# Design review: a minibinder against a TfoX N-terminal domain-containing protein

The target is a TfoX N-terminal domain-containing protein from Gemmatimonadota.

Target sequence: MALAHRRNDAYQVVRAAILAMPLVTTKRMFGADAFFTGNRMFAFLFDEAIVLKLPETERQDVLDTRQAKPFLTPDQSAFGRWVETPILGSEAASRSIRLAAAAHALARSPQHDGPRKRRRLSRRRAVAVE

Starting binder sequence: QELEEKKKKLKEYVLKQLRKQGRMFFYEFMIKVLQIAAELEEQGEEEGEEEEAEKEEEEIFQKLEKEYQKVMSKILKEYRKDMKKIEKENQ

Co-folded model of the target and the binder:
């Protein structure tokens, strides 16, 4: 079932551009394409939009110019640096690819969302999702 | 004729509701994944246990994907039932 996932020209163009970036892998999650580099999710492409984790300055830029909106939790608060922007239309698709490149660069950076080593990828205890 | 146009509009409405529900659950489940990833990031302590932590994270994500699929399956079943009802109306 692909209702949460649309296979349109803009979708395929944006998807292909992201997969062409260095060290990117993808996984289907909840009807969307999620994109990772080094086990860090930096984007997911869903329906007619893309959701991206941006550097703070770029995030402010796109929010101030209303090119994107915050990715919201159910209580209407912004979820970190994640933003959502439409992909339909050549201008929106091009913008989405540019923003995805910024998100990819952030995910490659040692300064990603705080130190990755501080996360200690080596040790995690799963919290029950029950 | 006019009946067929009403059926088309009803089908379009039902499809629109299905898409709205699908988007709602997508956001709900993706937020959960992102929250869990952030929490596991903070809990990691020692270098030598990263494979175990990654396995546990993957197991949680797989459970969430299964739950999402169950929710969407129920929604699709209702959609198909609604479509059958519309097709049968005033045959």
């Amino acid at each position: 079932m692909a209702l949460a996932h649309r296979r349109n020209d803009a979708y395929q163009v944006v998807r292909a551009a992201i997969l062409a970036m260095p060290l990117v892998t993808t996984k289907r999650m909840f009807g969307a394409d999620a994109f990772f580099t080094g086990n860090r999710m930096f984007a997911f492409l869903f329906d007619e939009a893309i959701v991206l984790k941006l550097p703070e300055t770029e995030r402010q830029d796109v929010l101030d110019t209303r090119q994107a909106k915050p990715f919201l939790t159910p209580d209407q608060s912004a979820f970190g640096r994640w933003v959502e922007t439409p992909i339909l239309g050549s201008e929106a698709a091009s913008r989405s690819i540019r923003l995805a490149a910024a998100a990819h660069a952030l995910a490659r950076s040692p300064q990603h969302d705080g130190p990755r080593k501080r996360r200690r990828l080596s040790r995690r205890r799963a919290v029950a999702v029950e | 004729q006019e009946l067929e146009e009403k059926k088309k509009k009803l089908k379009e409405y039902v499809l629109k509701q299905l898409r709205k529900q699908g988007r709602m659950f997508f956001y709900e489940f993706m937020i959960k994944v992102l929250q869990i990833a952030a929490e596991l990031e903070e809990q990691g302590e020692e270098e030598g246990e990263e494979e175990e932590a990654e396995k546990e994270e993957e197991e949680i994500f797989q459970k969430l994907e299964k739950e999402y699929q169950k929710v969407m399956s129920k929604i699709l079943k209702e959609y198909r039932k609604d479509m059958k009802k519309i097709e049968k109306e005033n045959q």

All structures and binding outcomes described here are computed predictions, and none has been measured.

1. Introduce Y68L into the starting design and what you get is a large decline in predicted binding. Y68, on the binder's second helix, lies against target loop residue F30 and hydrogen bonds to its backbone. Leucine is still hydrophobic, but it is shorter and has neither the ring nor the hydroxyl, so it probably cannot engage the loop in the same way. The variant has no reliably modelled position on the target, which leaves its new contacts unknown. The starting design remains the current lead.

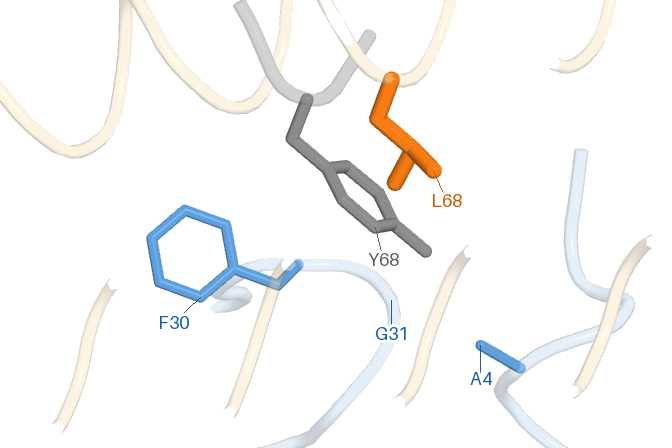
Binder mutation Y68L near target A4, F30 and G31, overlaid on the earlier pose, with the old side chain in gray, the new one in orange and target residues in blue. Here and below, any dashes link polar atoms that lie close in one sampled model; the description keeps to bonds found in a majority of the models.

2. The E52K/Y68D variant is predicted to bind the target far worse than the current lead. Both positions are on the second helix, where E52 makes no lasting contact with the target. Aspartate at 68 puts a short, charged group where an aromatic ring meets target F30, which makes it the likelier cause. The mutations are not tested separately, however, and no trustworthy bound structure emerges. Neither is kept.

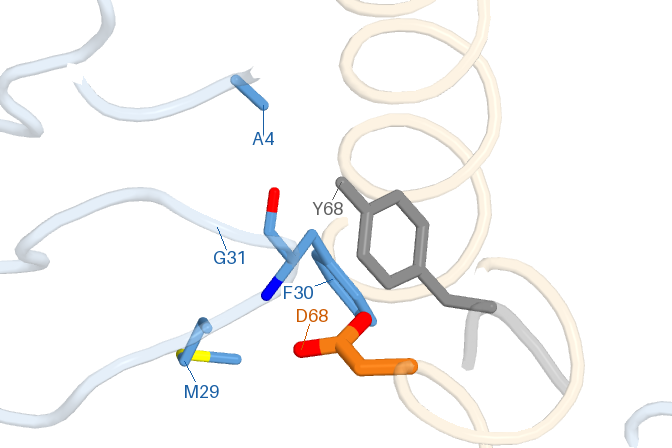
Binder mutation Y68D, overlaid on the earlier pose, with target A4, M29, F30 and G31.

3. According to the prediction, L64A makes the binder worse at holding the target. L64 sits one helical turn from binder Y68 and also rests against target F30. Alanine suits a helix, but its methyl group offers much less surface to a phenyl ring, so the loss plausibly comes from leaving F30 less covered. The variant's placement is too uncertain to confirm this, and leucine stays.

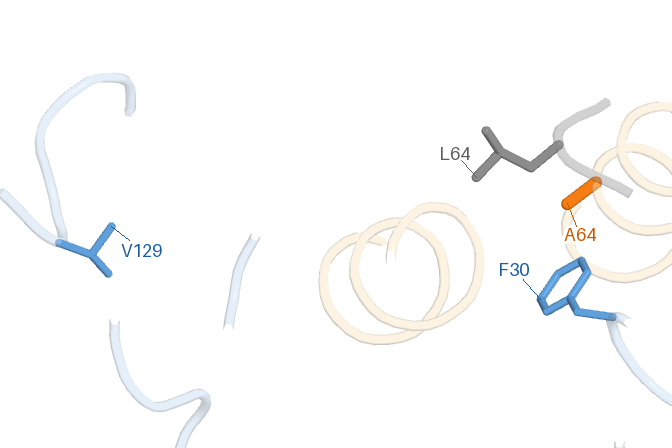
Binder mutation L64A with target F30 and V129.

4. Next to the current lead, the F26Y variant is expected to bind the target about equally well. F26, on the first helix, touches target F30, A32, F44 and F46. Tyrosine keeps those partners, reaches target M29 and M41, and hydrogen bonds to the M29 backbone. The binder also shifts: its R19 gains a salt bridge with target E48 and its M24 meets target P74, while binder R23, Y27 and M30 lose their respective links to target D47, E84 and F30. Gains and losses appear to cancel, and the mutation is not carried forward.

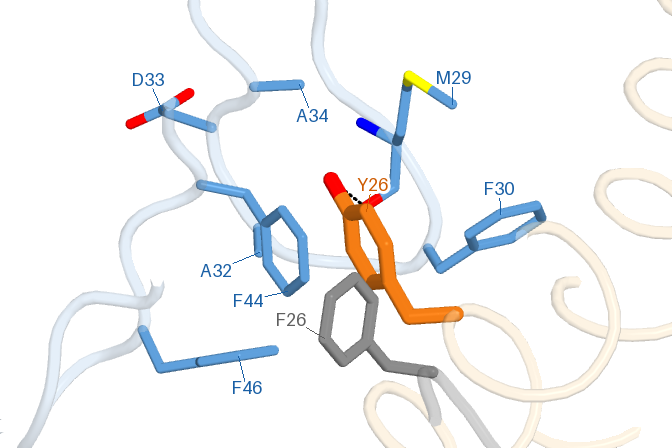
Binder mutation F26Y with target M29, F30, A32, F44 and F46, the old binder overlaid on the new pose.

5. Introduce M30P/E46Q and the computed result is a decline in binding. Binder M30 lies in the first helix against target F30 and F44, whereas binder E46, farther along, only grazes target R123. Proline lacks the backbone hydrogen needed for regular helical bonding and cannot match methionine's reach, so it may both distort the helix and leave a hydrophobic gap. That is an inference, since the mutations arrive together and the complex cannot be modelled with confidence. Both are dropped.

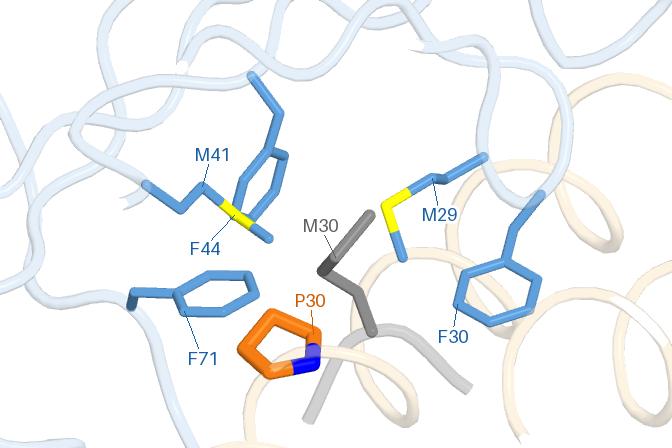
Binder mutation M30P, overlaid on the earlier pose, with target M29, F30, M41, F44 and F71.

6. The F26E/Q35P variant binds the target far worse in the prediction. Glutamate brings a charge to the nonpolar patch of target F30, A32, F44 and F46, where shedding its water would be costly. Proline replaces binder Q35, which leans on target F79, and risks kinking the first helix. Either could account for the result, and there is no dependable bound structure to help decide. The current lead is unchanged.

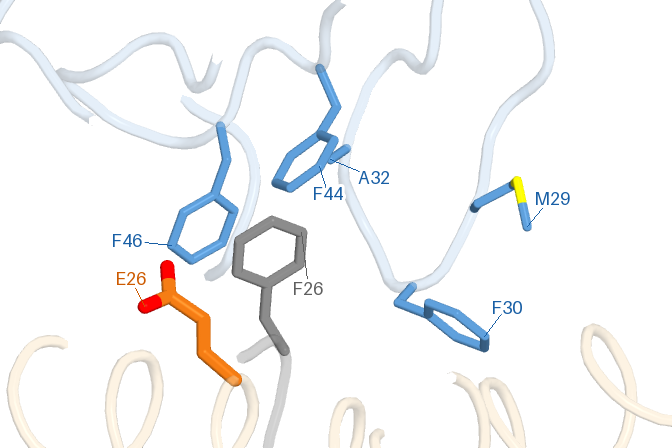
Binder mutation F26E, overlaid on the earlier pose, with target M29, F30, A32, F44 and F46.

7. According to the prediction, R19A leaves the binder no better or worse at holding the target. R19, on the first helix, forms a salt bridge with target loop residue D47. Alanine has no persistent contact, and the binder settles in a shifted position. The salt bridge therefore seems dispensable, as is common for charge pairs that must compete with water. The mutation is not adopted.

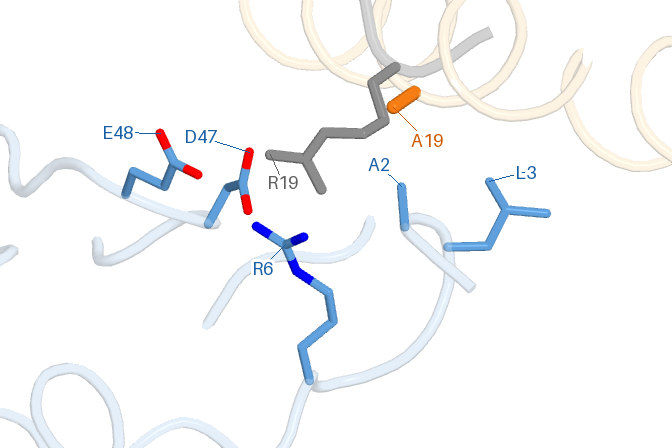
Binder mutation R19A with target L3, R6, D47 and E48.

8. Next to the current lead, the F29I/E46D variant is predicted to bind the target worse. Binder F29, on the first helix, is another side chain around target F30, while binder E46 has only a glancing contact with target R123. Isoleucine is hydrophobic, but it branches near the backbone and offers no flat ring, so a poorer fit against F30 is a reasonable guess. The variant cannot be placed reliably, and a contribution from E46D is not excluded. Neither mutation is kept.

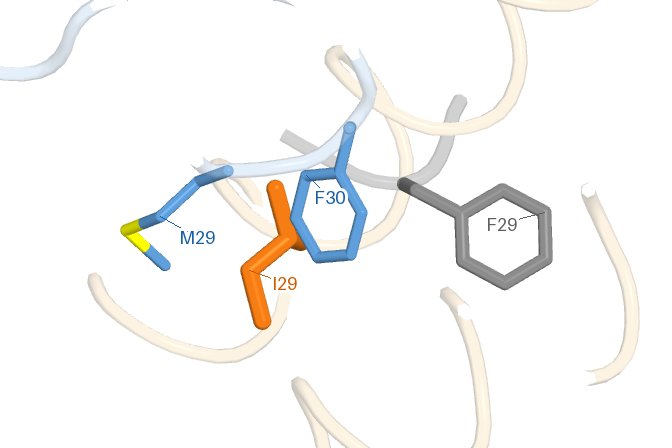
Binder mutation F29I, overlaid on the earlier pose, with target M29 and F30.

9. Introduce E41V/E47K and what you get is a steep decline in modelled binding. On the first helix, E41 just brushes target R124 and E47 has no regular partner, and the variant yields no convincing bound arrangement. These contacts do not explain so large a loss. One possibility is that making this part of the binder less negative disfavors its approach to the target's arginine-rich tail. Both glutamates stay.

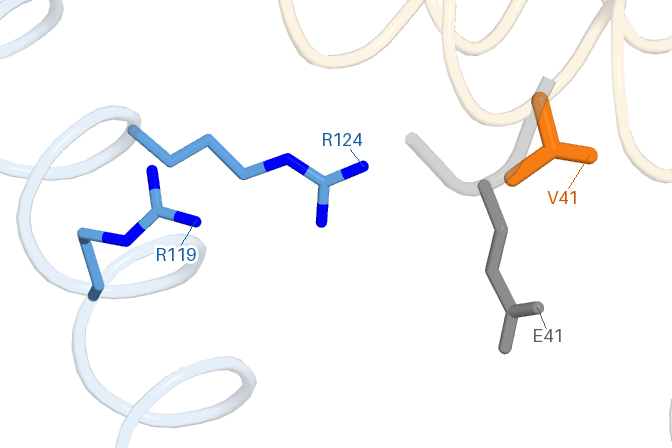
Binder mutation E41V with target R119 and R124.

10. The L40W/Y68V variant is computed to bind the target far worse. L40, on the first helix, is only marginally in touch with target R124, while binder Y68 supplies both packing and a backbone hydrogen bond at target F30. Valine is probably too short to stand in for tyrosine, although the bulky tryptophan may also interfere, and the new contacts cannot be read with confidence. The pair is discarded. The result agrees with designs 1 and 2, of which only the first isolates position 68.

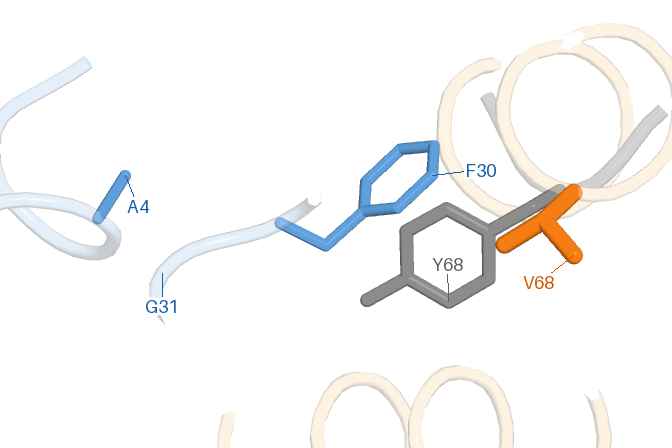
Binder mutation Y68V with target A4, F30 and G31.

11. According to the prediction, L76E makes the binder better at holding the target. L76, on the second helix, touches target M1, and glutamate does the same. The binder shifts and its L34 loses contact with target F44, so the contacts offer no clear reason for the gain. Glutamate may simply suit a site at the edge of the interface, where its methylene groups can pack while its charge stays hydrated. The L76E design becomes the current lead.

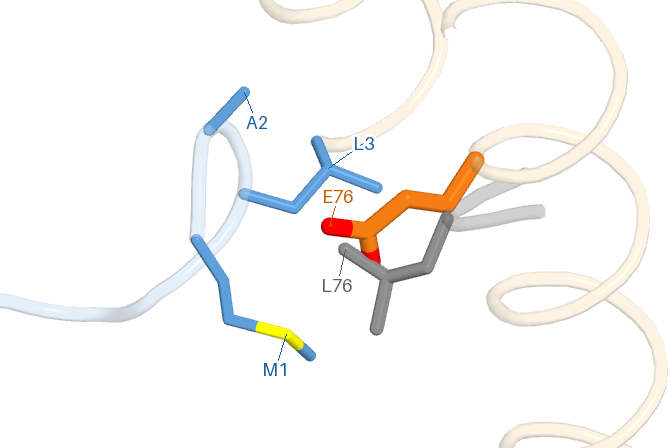
Binder mutation L76E with target M1, A2 and L3.

12. Next to the current lead, the E65M variant is expected to bind the target far worse. E65, on the second helix, lies against target F30 and hydrogen bonds to its backbone; methionine preserves only the packing. The binder moves, and its F25, F29 and M30 pick up target F30, M29 and W82, respectively. Meanwhile binder F26 leaves target A32, binder M30 leaves target F30, and binder Y27 loses its hydrogen bond to target E84. The glutamate probably helps hold the loop in register, a role the added nonpolar contacts do not seem to replace. E65 is retained.

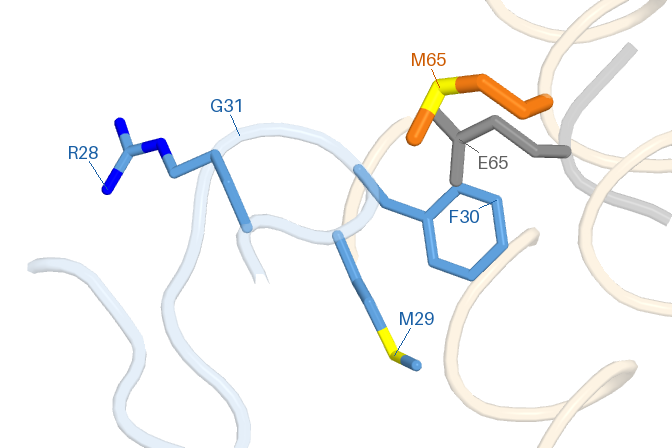
Binder mutation E65M with target R28, M29, F30 and G31.

13. Introduce G22L/R23K and what you get is an improvement in predicted binding. On the first helix, G22 scarcely reaches target L3, and leucine makes light contact with both L3 and target F46. Lysine at 23 keeps arginine's packing against F46 and adds a salt bridge with target E84, although it also comes near the positive charge of target K69. Elsewhere, binder M30 gains target M29, and binder Y68 loses its hydrogen bond to target F30. The salt bridge and leucine's stronger preference for a helix could each help, but their effects are not separated. Both mutations join L76E in the current lead.

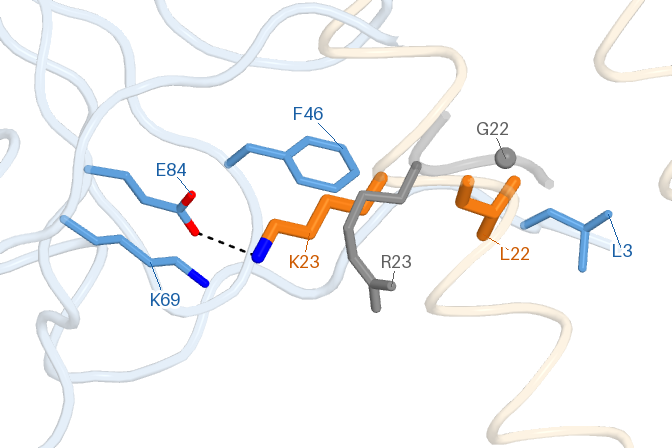
Binder mutations G22L/R23K with target L3, F46, K69 and E84.

14. The F26S/V33Y variant binds the target better in the prediction. Serine at 26 gives up the ring's packing against target F30, A32 and F44, but still touches target F46 and adds a hydrogen bond to the F30 backbone. Two turns along the first helix, tyrosine at 33 keeps valine's contacts with target M29 and F30 and extends to target M41. Binder L22 now settles against target L3, binder Y27 meets target F46, and binder E58 recovers the salt bridge with target K27 seen in the starting design. Moving aromatic bulk along the helix while adding a backbone bond may improve the fit, though neither mutation can be credited alone. This design becomes the current lead.

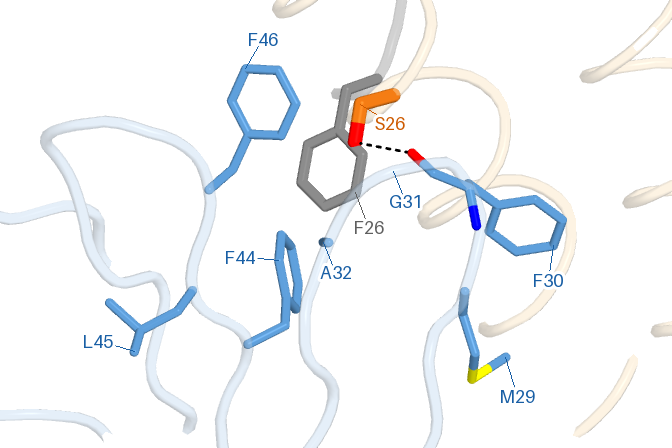
Binder mutation F26S with target M29, F30, G31, A32, F44 and F46.

15. According to the prediction, A38Q/E46G makes the binder no better or worse at holding the target. Neither of these first-helix positions has a stable target contact in the current lead. Glutamine at 38 reaches target K117, while glycine at 46 remains out of contact. A touch on the target's charged tail may be worth little, or a small gain may be offset by glycine's tendency to loosen a helix. The pair is not carried forward.

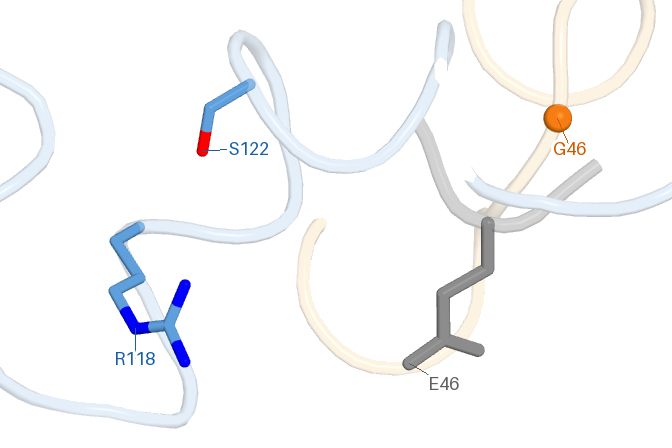
Binder mutation E46G with target R118 and S122.

16. Next to the current lead, the E57M variant is modelled as binding the target about equally well. Position 57 is on the second helix, and neither glutamate nor methionine engages the target consistently from there. Extra hydrophobic surface presumably brings no benefit when it has nothing to lie against. The current lead keeps E57.

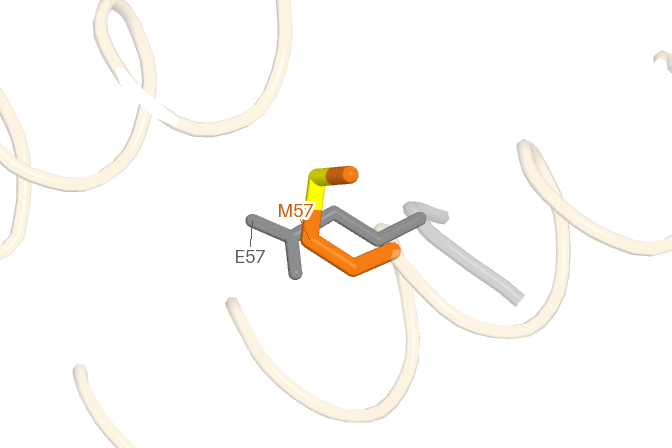
Binder mutation E57M, with no target residue near enough to be drawn.

17. Introduce R80E and what you get is essentially no shift in predicted binding. Neither side chain at this second-helix position holds a contact with the target. Elsewhere, binder E45 gains a contact with target K117 and binder L22 loses its packing against target L3. The charge reversal is probably tolerated because it lies outside the interface, and it is not adopted.

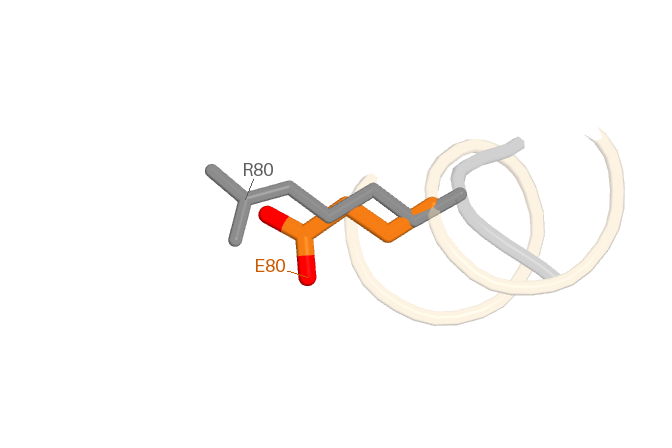
Binder mutation R80E, with no target residue close enough to appear.

The best design overall is design 14, which carries G22L/R23K/F26S/V33Y/L76E. It is predicted to bind far better than the starting design, and its interface is modelled with confidence.

Final binder sequence: QELEEKKKKLKEYVLKQLRKQLKMFSYEFMIKYLQIAAELEEQGEEEGEEEEAEKEEEEIFQKLEKEYQKVMSKIEKEYRKDMKKIEKENQ

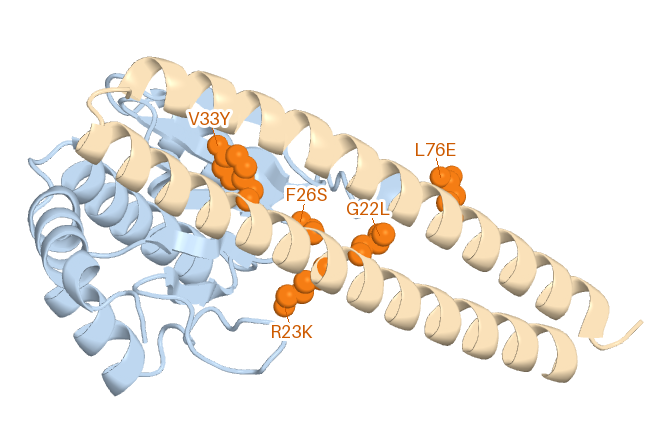
The whole final complex, with the target in pale blue, the binder in pale orange and the side chains that differ from the start as orange spheres.

Above all, the predictions favor a binder that surrounds target F30 with nonpolar side chains and offers hydrogen bonds to its backbone. Binder F29, M30, Y33, F61, L64 and Y68 provide the packing, while S26, E65 and Y68 make the backbone bonds in the final model. Single mutations give the firmest support to tyrosine at 68, a hydrogen-bond acceptor such as glutamate at 65, and a leucine-sized hydrophobe at 64. The case for an aromatic ring at 29 and methionine at 30 rests on paired mutations.

Along the rest of the first helix, the favored design covers the target's neighboring hydrophobic surface. Binder Y27 lies against target F44, F46 and F71, and binder I31 and L34 meet the region around target F79 and W82, although these binder positions are never mutated. Binder K23 and Y27 give target E84 polar partners. The predictions favor leucine at 22 together with lysine at 23, serine at 26 together with tyrosine at 33, and glutamate over leucine at 76 on the second helix. Binder positions 19, 57 and 80 tolerate the substitutions tried, as do 38 and 46 when changed together.

The predictions argue against shrinking binder positions 64 or 68, or trading the hydrogen bond at 65 for packing alone. On the weaker evidence of paired mutations, they also disfavor proline in the contacting stretch of the first helix, a negative charge at 26, and replacing the glutamates at 41 and 47 with valine and lysine.